# Substitutions in a minibinder against an Arthrobacter DUF4440 protein

The starting design was a 75-residue minibinder modelled against a DUF4440 domain-containing protein from Arthrobacter. All structures and binding changes here were computed, and none was measured experimentally.

Target sequence: MPNPSSAELAAIIKTAVEDRNGTVLDNPSAPRLEDGQTTAACRAKRARDLPVVVRSKAGFRSKGFWYTDFSTKITVESVEVTGPTASVHFKELTEEHQASAANGPSKVPSGYSVSETATFRASADGWQLDSIAPSAPGGLLPMSIVKG

Starting binder sequence: GDEVEVIVAIDEDGEYRLWFPESNDPDELERSLKDDDPDVILFRIKASDPEKMKKKLKKKYPEALEAYKFYLARR

In silico complex, binder last:
Amino acid sequence: MPNPSSAELAAIIKTAVEDRNGTVLDNPSAPRLEDGQTTAACRAKRARDLPVVVRSKAGFRSKGFWYTDFSTKITVESVEVTGPTASVHFKELTEEHQASAANGPSKVPSGYSVSETATFRASADGWQLDSIAPSAPGGLLPMSIVKG
Amino acid sequence: GDEVEVIVAIDEDGEYRLWFPESNDPDELERSLKDDDPDVILFRIKASDPEKMKKKLKKKYPEALEAYKFYLARR
């Protein structure tokens, strides 16, 4: 089994984060990762997270606020491959675009940085994303990252 | 209450971004922002509470005040 390139894993991670943030948009986007790029466990977690995100969005919307776009950059900090698994420590830097009922689209985006760990499993079709979670348990997290 | 802090980032076009260190190290956040855009201008703003932060932003960076209000509404 050939070792994955850092660039290959980073591209999957970036798409996964963009898909995650796509669920938060006022008009949510369909995921761009294909089933062959994720494990069944990864897809099951996303399915469990979605109703939590929908509730959070509804709460934010009831206050007159919603997200209109995201822009994400990923920096890989380490990659460790152990047999059929890989672990990637990375930093997400995401710009958030928002709007309000009172004022329309915000002129000034906000942003967040979060340190995360992605895990991958080797399969016949290549390396599949298995999970992404914050590296540390504390702090305030973006709406798209569901605890648990 | 607890002290609050934001980082105002200004790009080469003069456009503002409002960044929240939260429980992260603000030095690490600034380093990440500089690595992403070496020409970015960064200002840390501290205040004793969110109401004082709104007052400082209204005075110094009025365009960023709305982004701070979005952040507070999310919390």

The binder's second strand paired with the target backbone through Leu18, while its Trp19 lay against target Leu93, Thr94, Gly111 and Tyr112. Its first helix met target Lys73, Lys91 and Leu93, and its third helix reached target Phe65, Gln98 and Val108. Each mutant was built on and compared with the baseline, the best design up to that point.

## 1. R17W, E66L and R74I

Binder Arg17 touched target Pro109 and formed a salt bridge with Glu95. Binder Glu66 hydrogen-bonded to target Asn103, and binder Arg74 paired with target Glu96. Modelling placed the triple mutant far below the baseline. No reliable pose emerged. Replacing three polar contacts with hydrophobic side chains may have been costly, but no single substitution could be blamed.

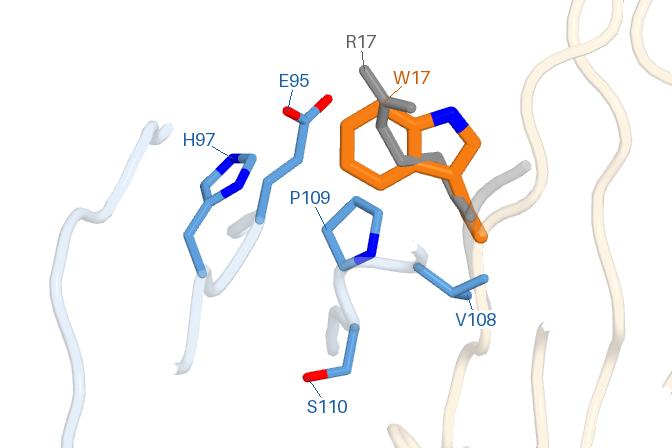
R17W near target Glu95 and Pro109, with the old side chain gray, the new one orange and target residues blue. These views use one predicted model apiece and draw its polar contacts as dashes; the discussion ignores those that don't recur across predictions.

## 2. E22G

Binder Glu22, in a loop, rested against target Leu140. Engineered into the baseline, E22G was predicted to preserve binding. Glycine made no consistent target contact, suggesting that the glutamate had contributed little on balance.

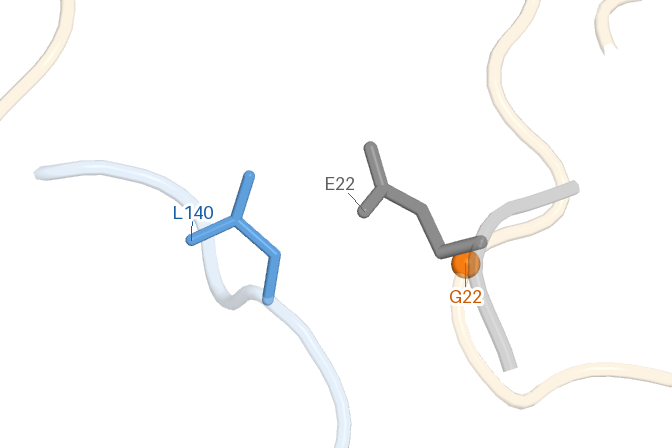
E22G beside target Leu140.

## 3. S23N

Ser23, in the same binder loop, only grazed target Gly138 and Gly139. Against the baseline, S23N likely tied on predicted binding. The longer asparagine hydrogen-bonded to the backbone of target Leu140, perhaps merely replacing a bond to water.

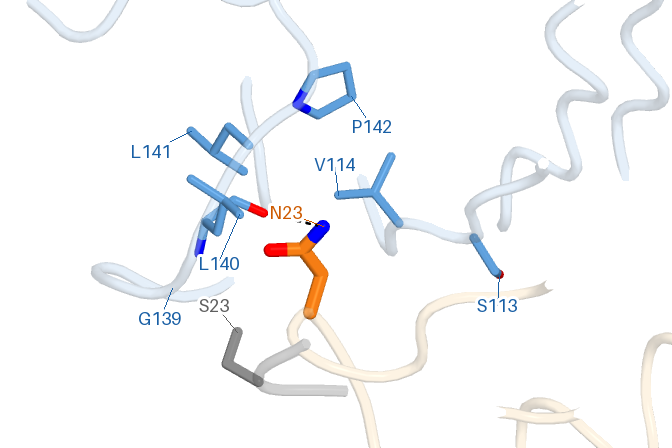
S23N near target Gly139, Leu140 and Leu141, with the old binder superimposed on the new pose.

## 4. E22P, E28D and R74K

Binder Glu22 touched target Leu140. Binder Glu28 paired with target Lys91 close to the like-charged Glu77, and binder Arg74 paired with target Glu96. Together, the substitutions were predicted to reduce affinity.

Both salt bridges survived, and binder Lys74 added contacts with target Phe60 and Tyr67. Binder Pro22 lay against target Ser113, whose backbone lost its hydrogen bond to binder Asn24. Proline may have distorted the loop, although its effect was not isolated.

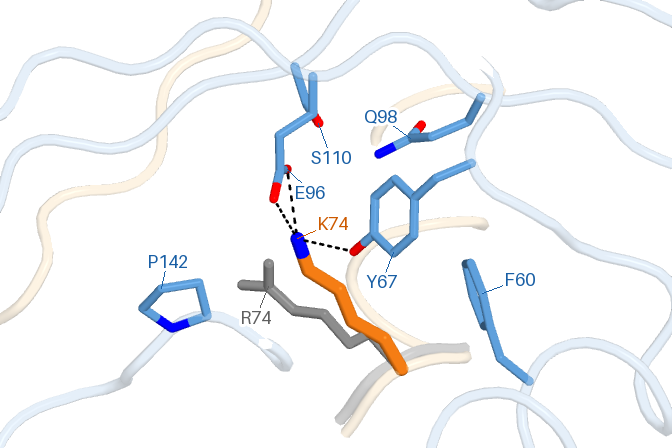
R74K among target Phe60, Tyr67 and Glu96.

## 5. A67L

Ala67, on the binder's third helix, sat against target Val108. A67L made the binder's predicted binding far worse. Leucine reached target Pro109 as well, while binder Phe70 traded target Ala99 and Ser100 for Phe60 and Tyr67. The added bulk probably displaced a closely fitted helix.

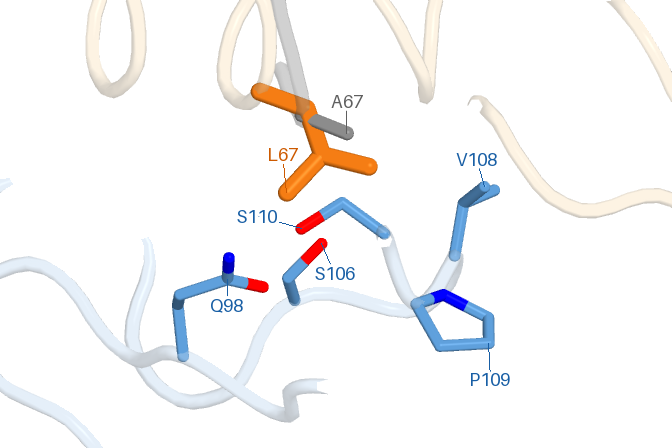
A67L beside target Val108 and Pro109.

## 6. L33F

Leu33, on the binder's first helix, contacted target Leu93. Introduced into the binder, L33F severely compromised computed affinity. Phenylalanine found no stable target contact, and new contacts at binder Ser23, Leu29 and Arg74 did not compensate. The rigid ring apparently fitted poorly where an aliphatic side chain had sat.

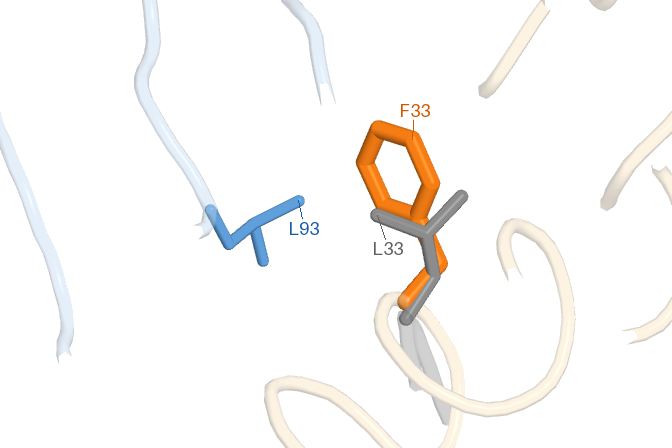
L33F near target Leu93.

## 7. A67R

Arginine replaced binder Ala67, whose methyl group touched target Val108. The calculations put A67R far below the baseline. Arginine hydrogen-bonded to target Gln98, Ser106 and the Val108 backbone, and binder Asn24 gained a bond to target Ser113. These additions did not explain the loss; as with leucine, excess size was the likely cause.

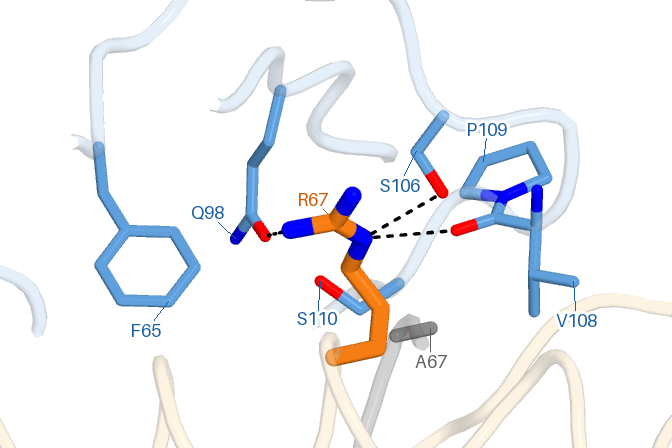
A67R among target Gln98, Ser106 and Val108.

## 8. R17S, K52E and F70I

Binder Arg17 contacted target Glu95 and Pro109, while binder Lys52, on the second helix, had no regular target partner. Binder Phe70 lay against target Phe65, Gln98, Ala99, Ser100 and Ser106. Built into the baseline, the three substitutions were predicted to tighten binding, and all were carried forward.

Binder Ser17 kept target Pro109 but lost the salt bridge, and binder Glu52 stayed off the interface. Binder Ile70 settled against target Phe60, Phe65 and Gln98, a partly aromatic patch suited to a hydrophobic side chain. Binder Arg74 also reached target Phe60, and binder Asn24 gained a hydrogen bond to target Ser113. The gain could not be assigned to one substitution.

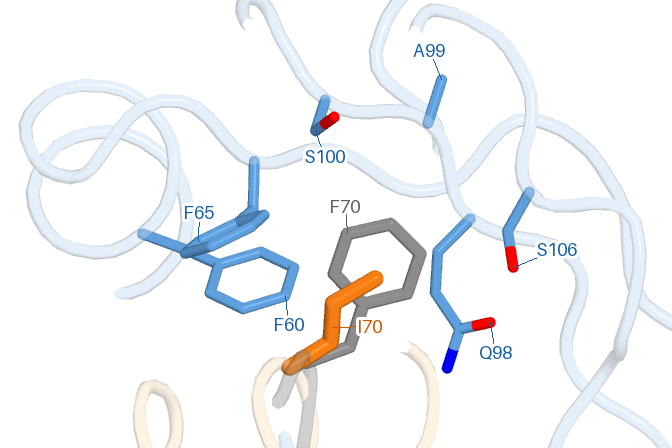
F70I among target Phe60, Phe65 and Gln98.

## 9. A67Y

Binder Ala67, next to target Val108, was changed to tyrosine. Against the new baseline, A67Y lost heavily on predicted binding. Tyrosine touched target Gln98 and Val108 and hydrogen-bonded to Ser106, but binder Phe20 lost contact with target Ser110. Aliphatic, charged and aromatic replacements had now all fared badly, pointing to size as the constraint.

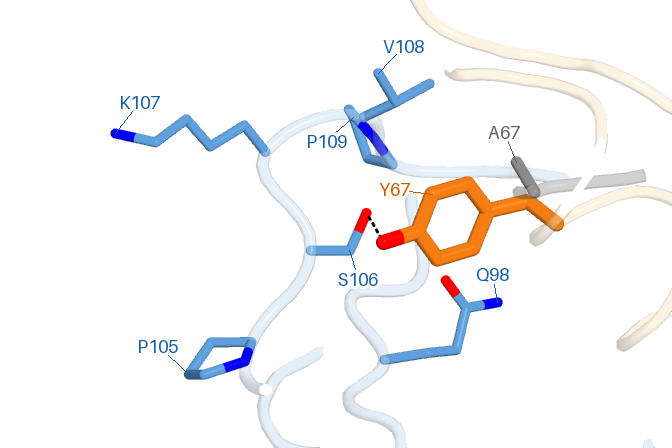
A67Y among target Gln98, Ser106 and Val108.

## 10. Y16A

Tyr16, on the binder's second strand, leaned on target Val108. Compared with the baseline, Y16A was predicted to preserve affinity, and it was not adopted. Alanine still touched Val108, so the ring seemed dispensable. A backbone hydrogen bond between binder Phe20 and target Gly111 disappeared without evident cost.

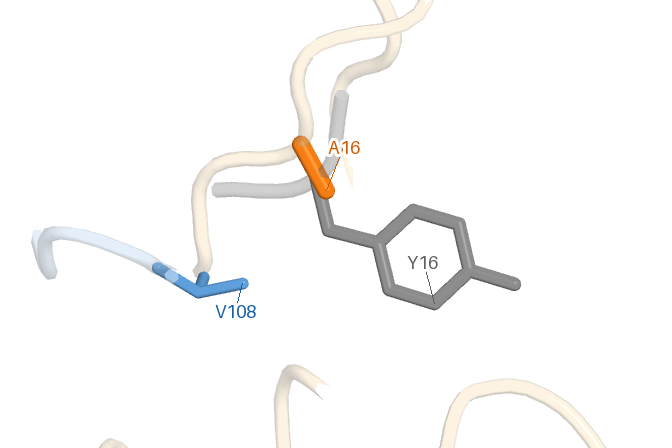
Y16A beside target Val108.

## 11. L33I

Isoleucine replaced binder Leu33, which rested on target Leu93. In the model, the mutant bound about as well as the baseline. Isoleucine only brushed Leu93, and the hydrogen bonds from binder Phe20 to target Gly111 and binder Asn24 to target Ser113 were lost. Given the phenylalanine result, modest size probably mattered more here than close contact.

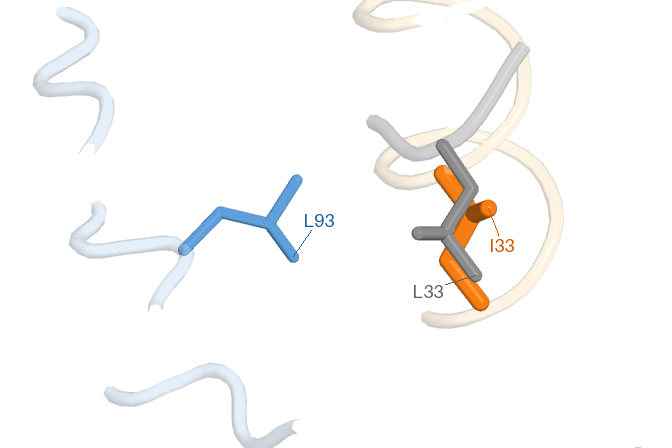
L33I near target Leu93.

## 12. D36E

Asp36, on the binder's first helix, formed a salt bridge with target Lys73 and touched Leu93. With D36E introduced, computed affinity was conserved. The longer glutamate still touched Lys73 but lost both the bridge and the Leu93 contact. A nearby negative charge may have sufficed without exact pairing.

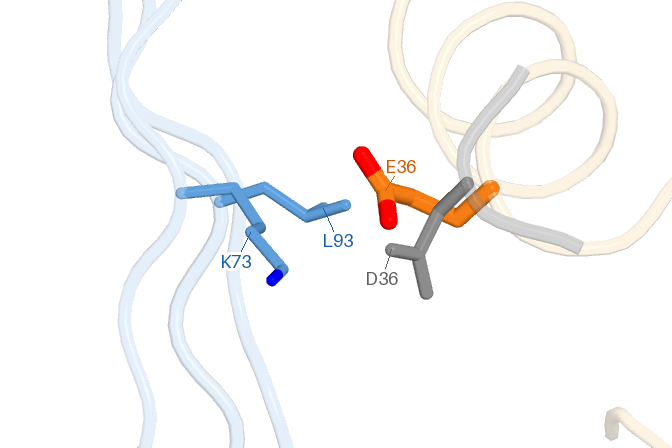
D36E near target Lys73 and Leu93.

## 13. W19T

Trp19, on the binder's pairing strand, spanned target Leu93, Thr94, Glu95, Gly111 and Tyr112. Modelling ranked W19T far below the baseline. Threonine retained only Gly111, and binder Asn24 lost its hydrogen bond to target Ser113. The broad indole ring probably anchored the interface, covering a strand surface that threonine was too small to bury.

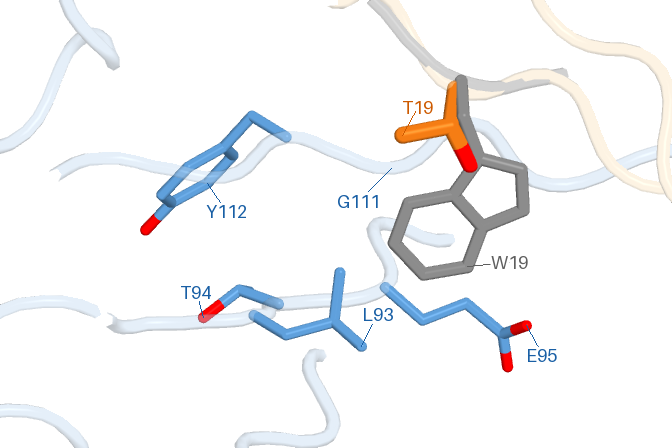
W19T among target Leu93, Thr94, Glu95, Gly111 and Tyr112.

## 14. A64S

Ala64, on the binder's third helix, made only glancing contact with target Val108. Engineered into the baseline, A64S left predicted binding essentially unchanged. Serine remained just as peripheral, which probably explained the tolerance. A new hydrogen bond between binder Ser32 and target Lys91 brought no apparent benefit.

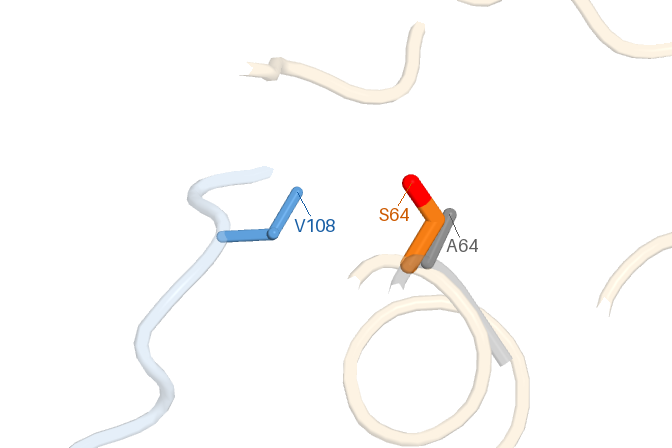
A64S near target Val108.

## 15. I70F

This substitution restored the original residue at binder position 70, where isoleucine touched target Phe60, Phe65 and Gln98. Against the baseline, I70F likely tied on predicted binding, and isoleucine was retained. Phenylalanine recovered its original contacts and gave up Phe60. Either hydrophobic side chain therefore appeared adequate, suggesting that the gain in mutant 8 owed more to R17S, K52E or both.

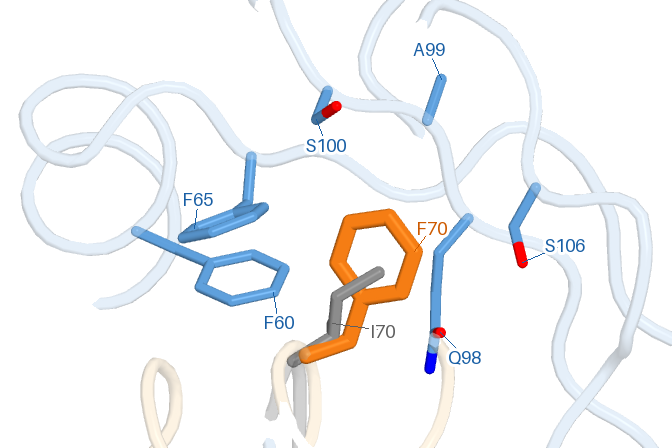
I70F among target Phe60, Phe65, Gln98 and Ser100.

## 16. E22D

Binder Glu22, against target Leu140, was shortened to aspartate. Compared with the baseline, E22D was predicted to enhance affinity, and it was carried forward. Aspartate touched the same leucine, so its contacts did not explain the gain. It may have favored a suitable loop conformation, a benefit that flexible glycine would not offer.

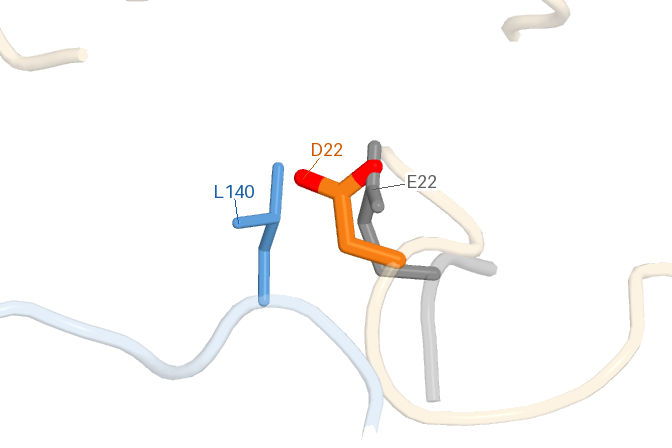
E22D beside target Leu140.

## Final design and target preferences

The best design carried R17S, E22D, K52E and F70I. It had a confidently modelled interface and was predicted to bind better than the starting design.

Final binder sequence: GDEVEVIVAIDEDGEYSLWFPDSNDPDELERSLKDDDPDVILFRIKASDPEEMKKKLKKKYPEALEAYKIYLARR

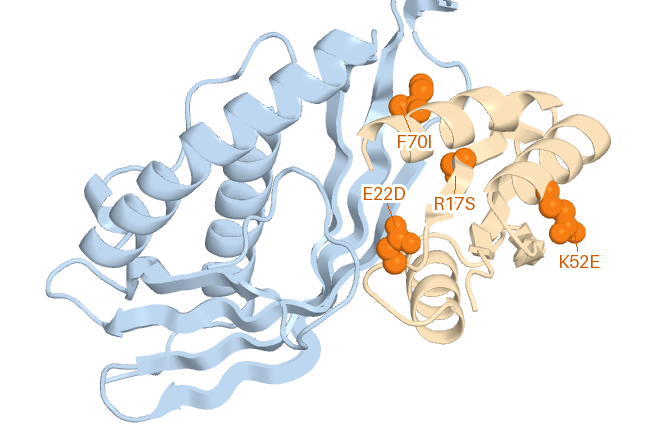
The final complex, with the target pale blue, the binder pale orange and side chains differing from the start shown as orange spheres.

The predictions favored a binder strand paired with target Pro109 and Gly111, with a large aromatic side chain, Trp19, covering target Leu93 through Glu95. They also favored alanine at binder position 67 against target Val108, leucine or isoleucine at 33 near target Leu93, and isoleucine or phenylalanine at 70 against target Phe65. Aspartate was preferred at binder position 22, while the substitutions tried singly at 16, 23, 36 and 64 were neutral.

The models argued against enlarging binder position 67, shrinking 19, placing an aromatic ring at 33, or making 17, 66 and 74 hydrophobic together, although the Arg17 salt bridge was dispensable in the final background. Overall, they favored side chains of the appropriate size over additional hydrogen bonds.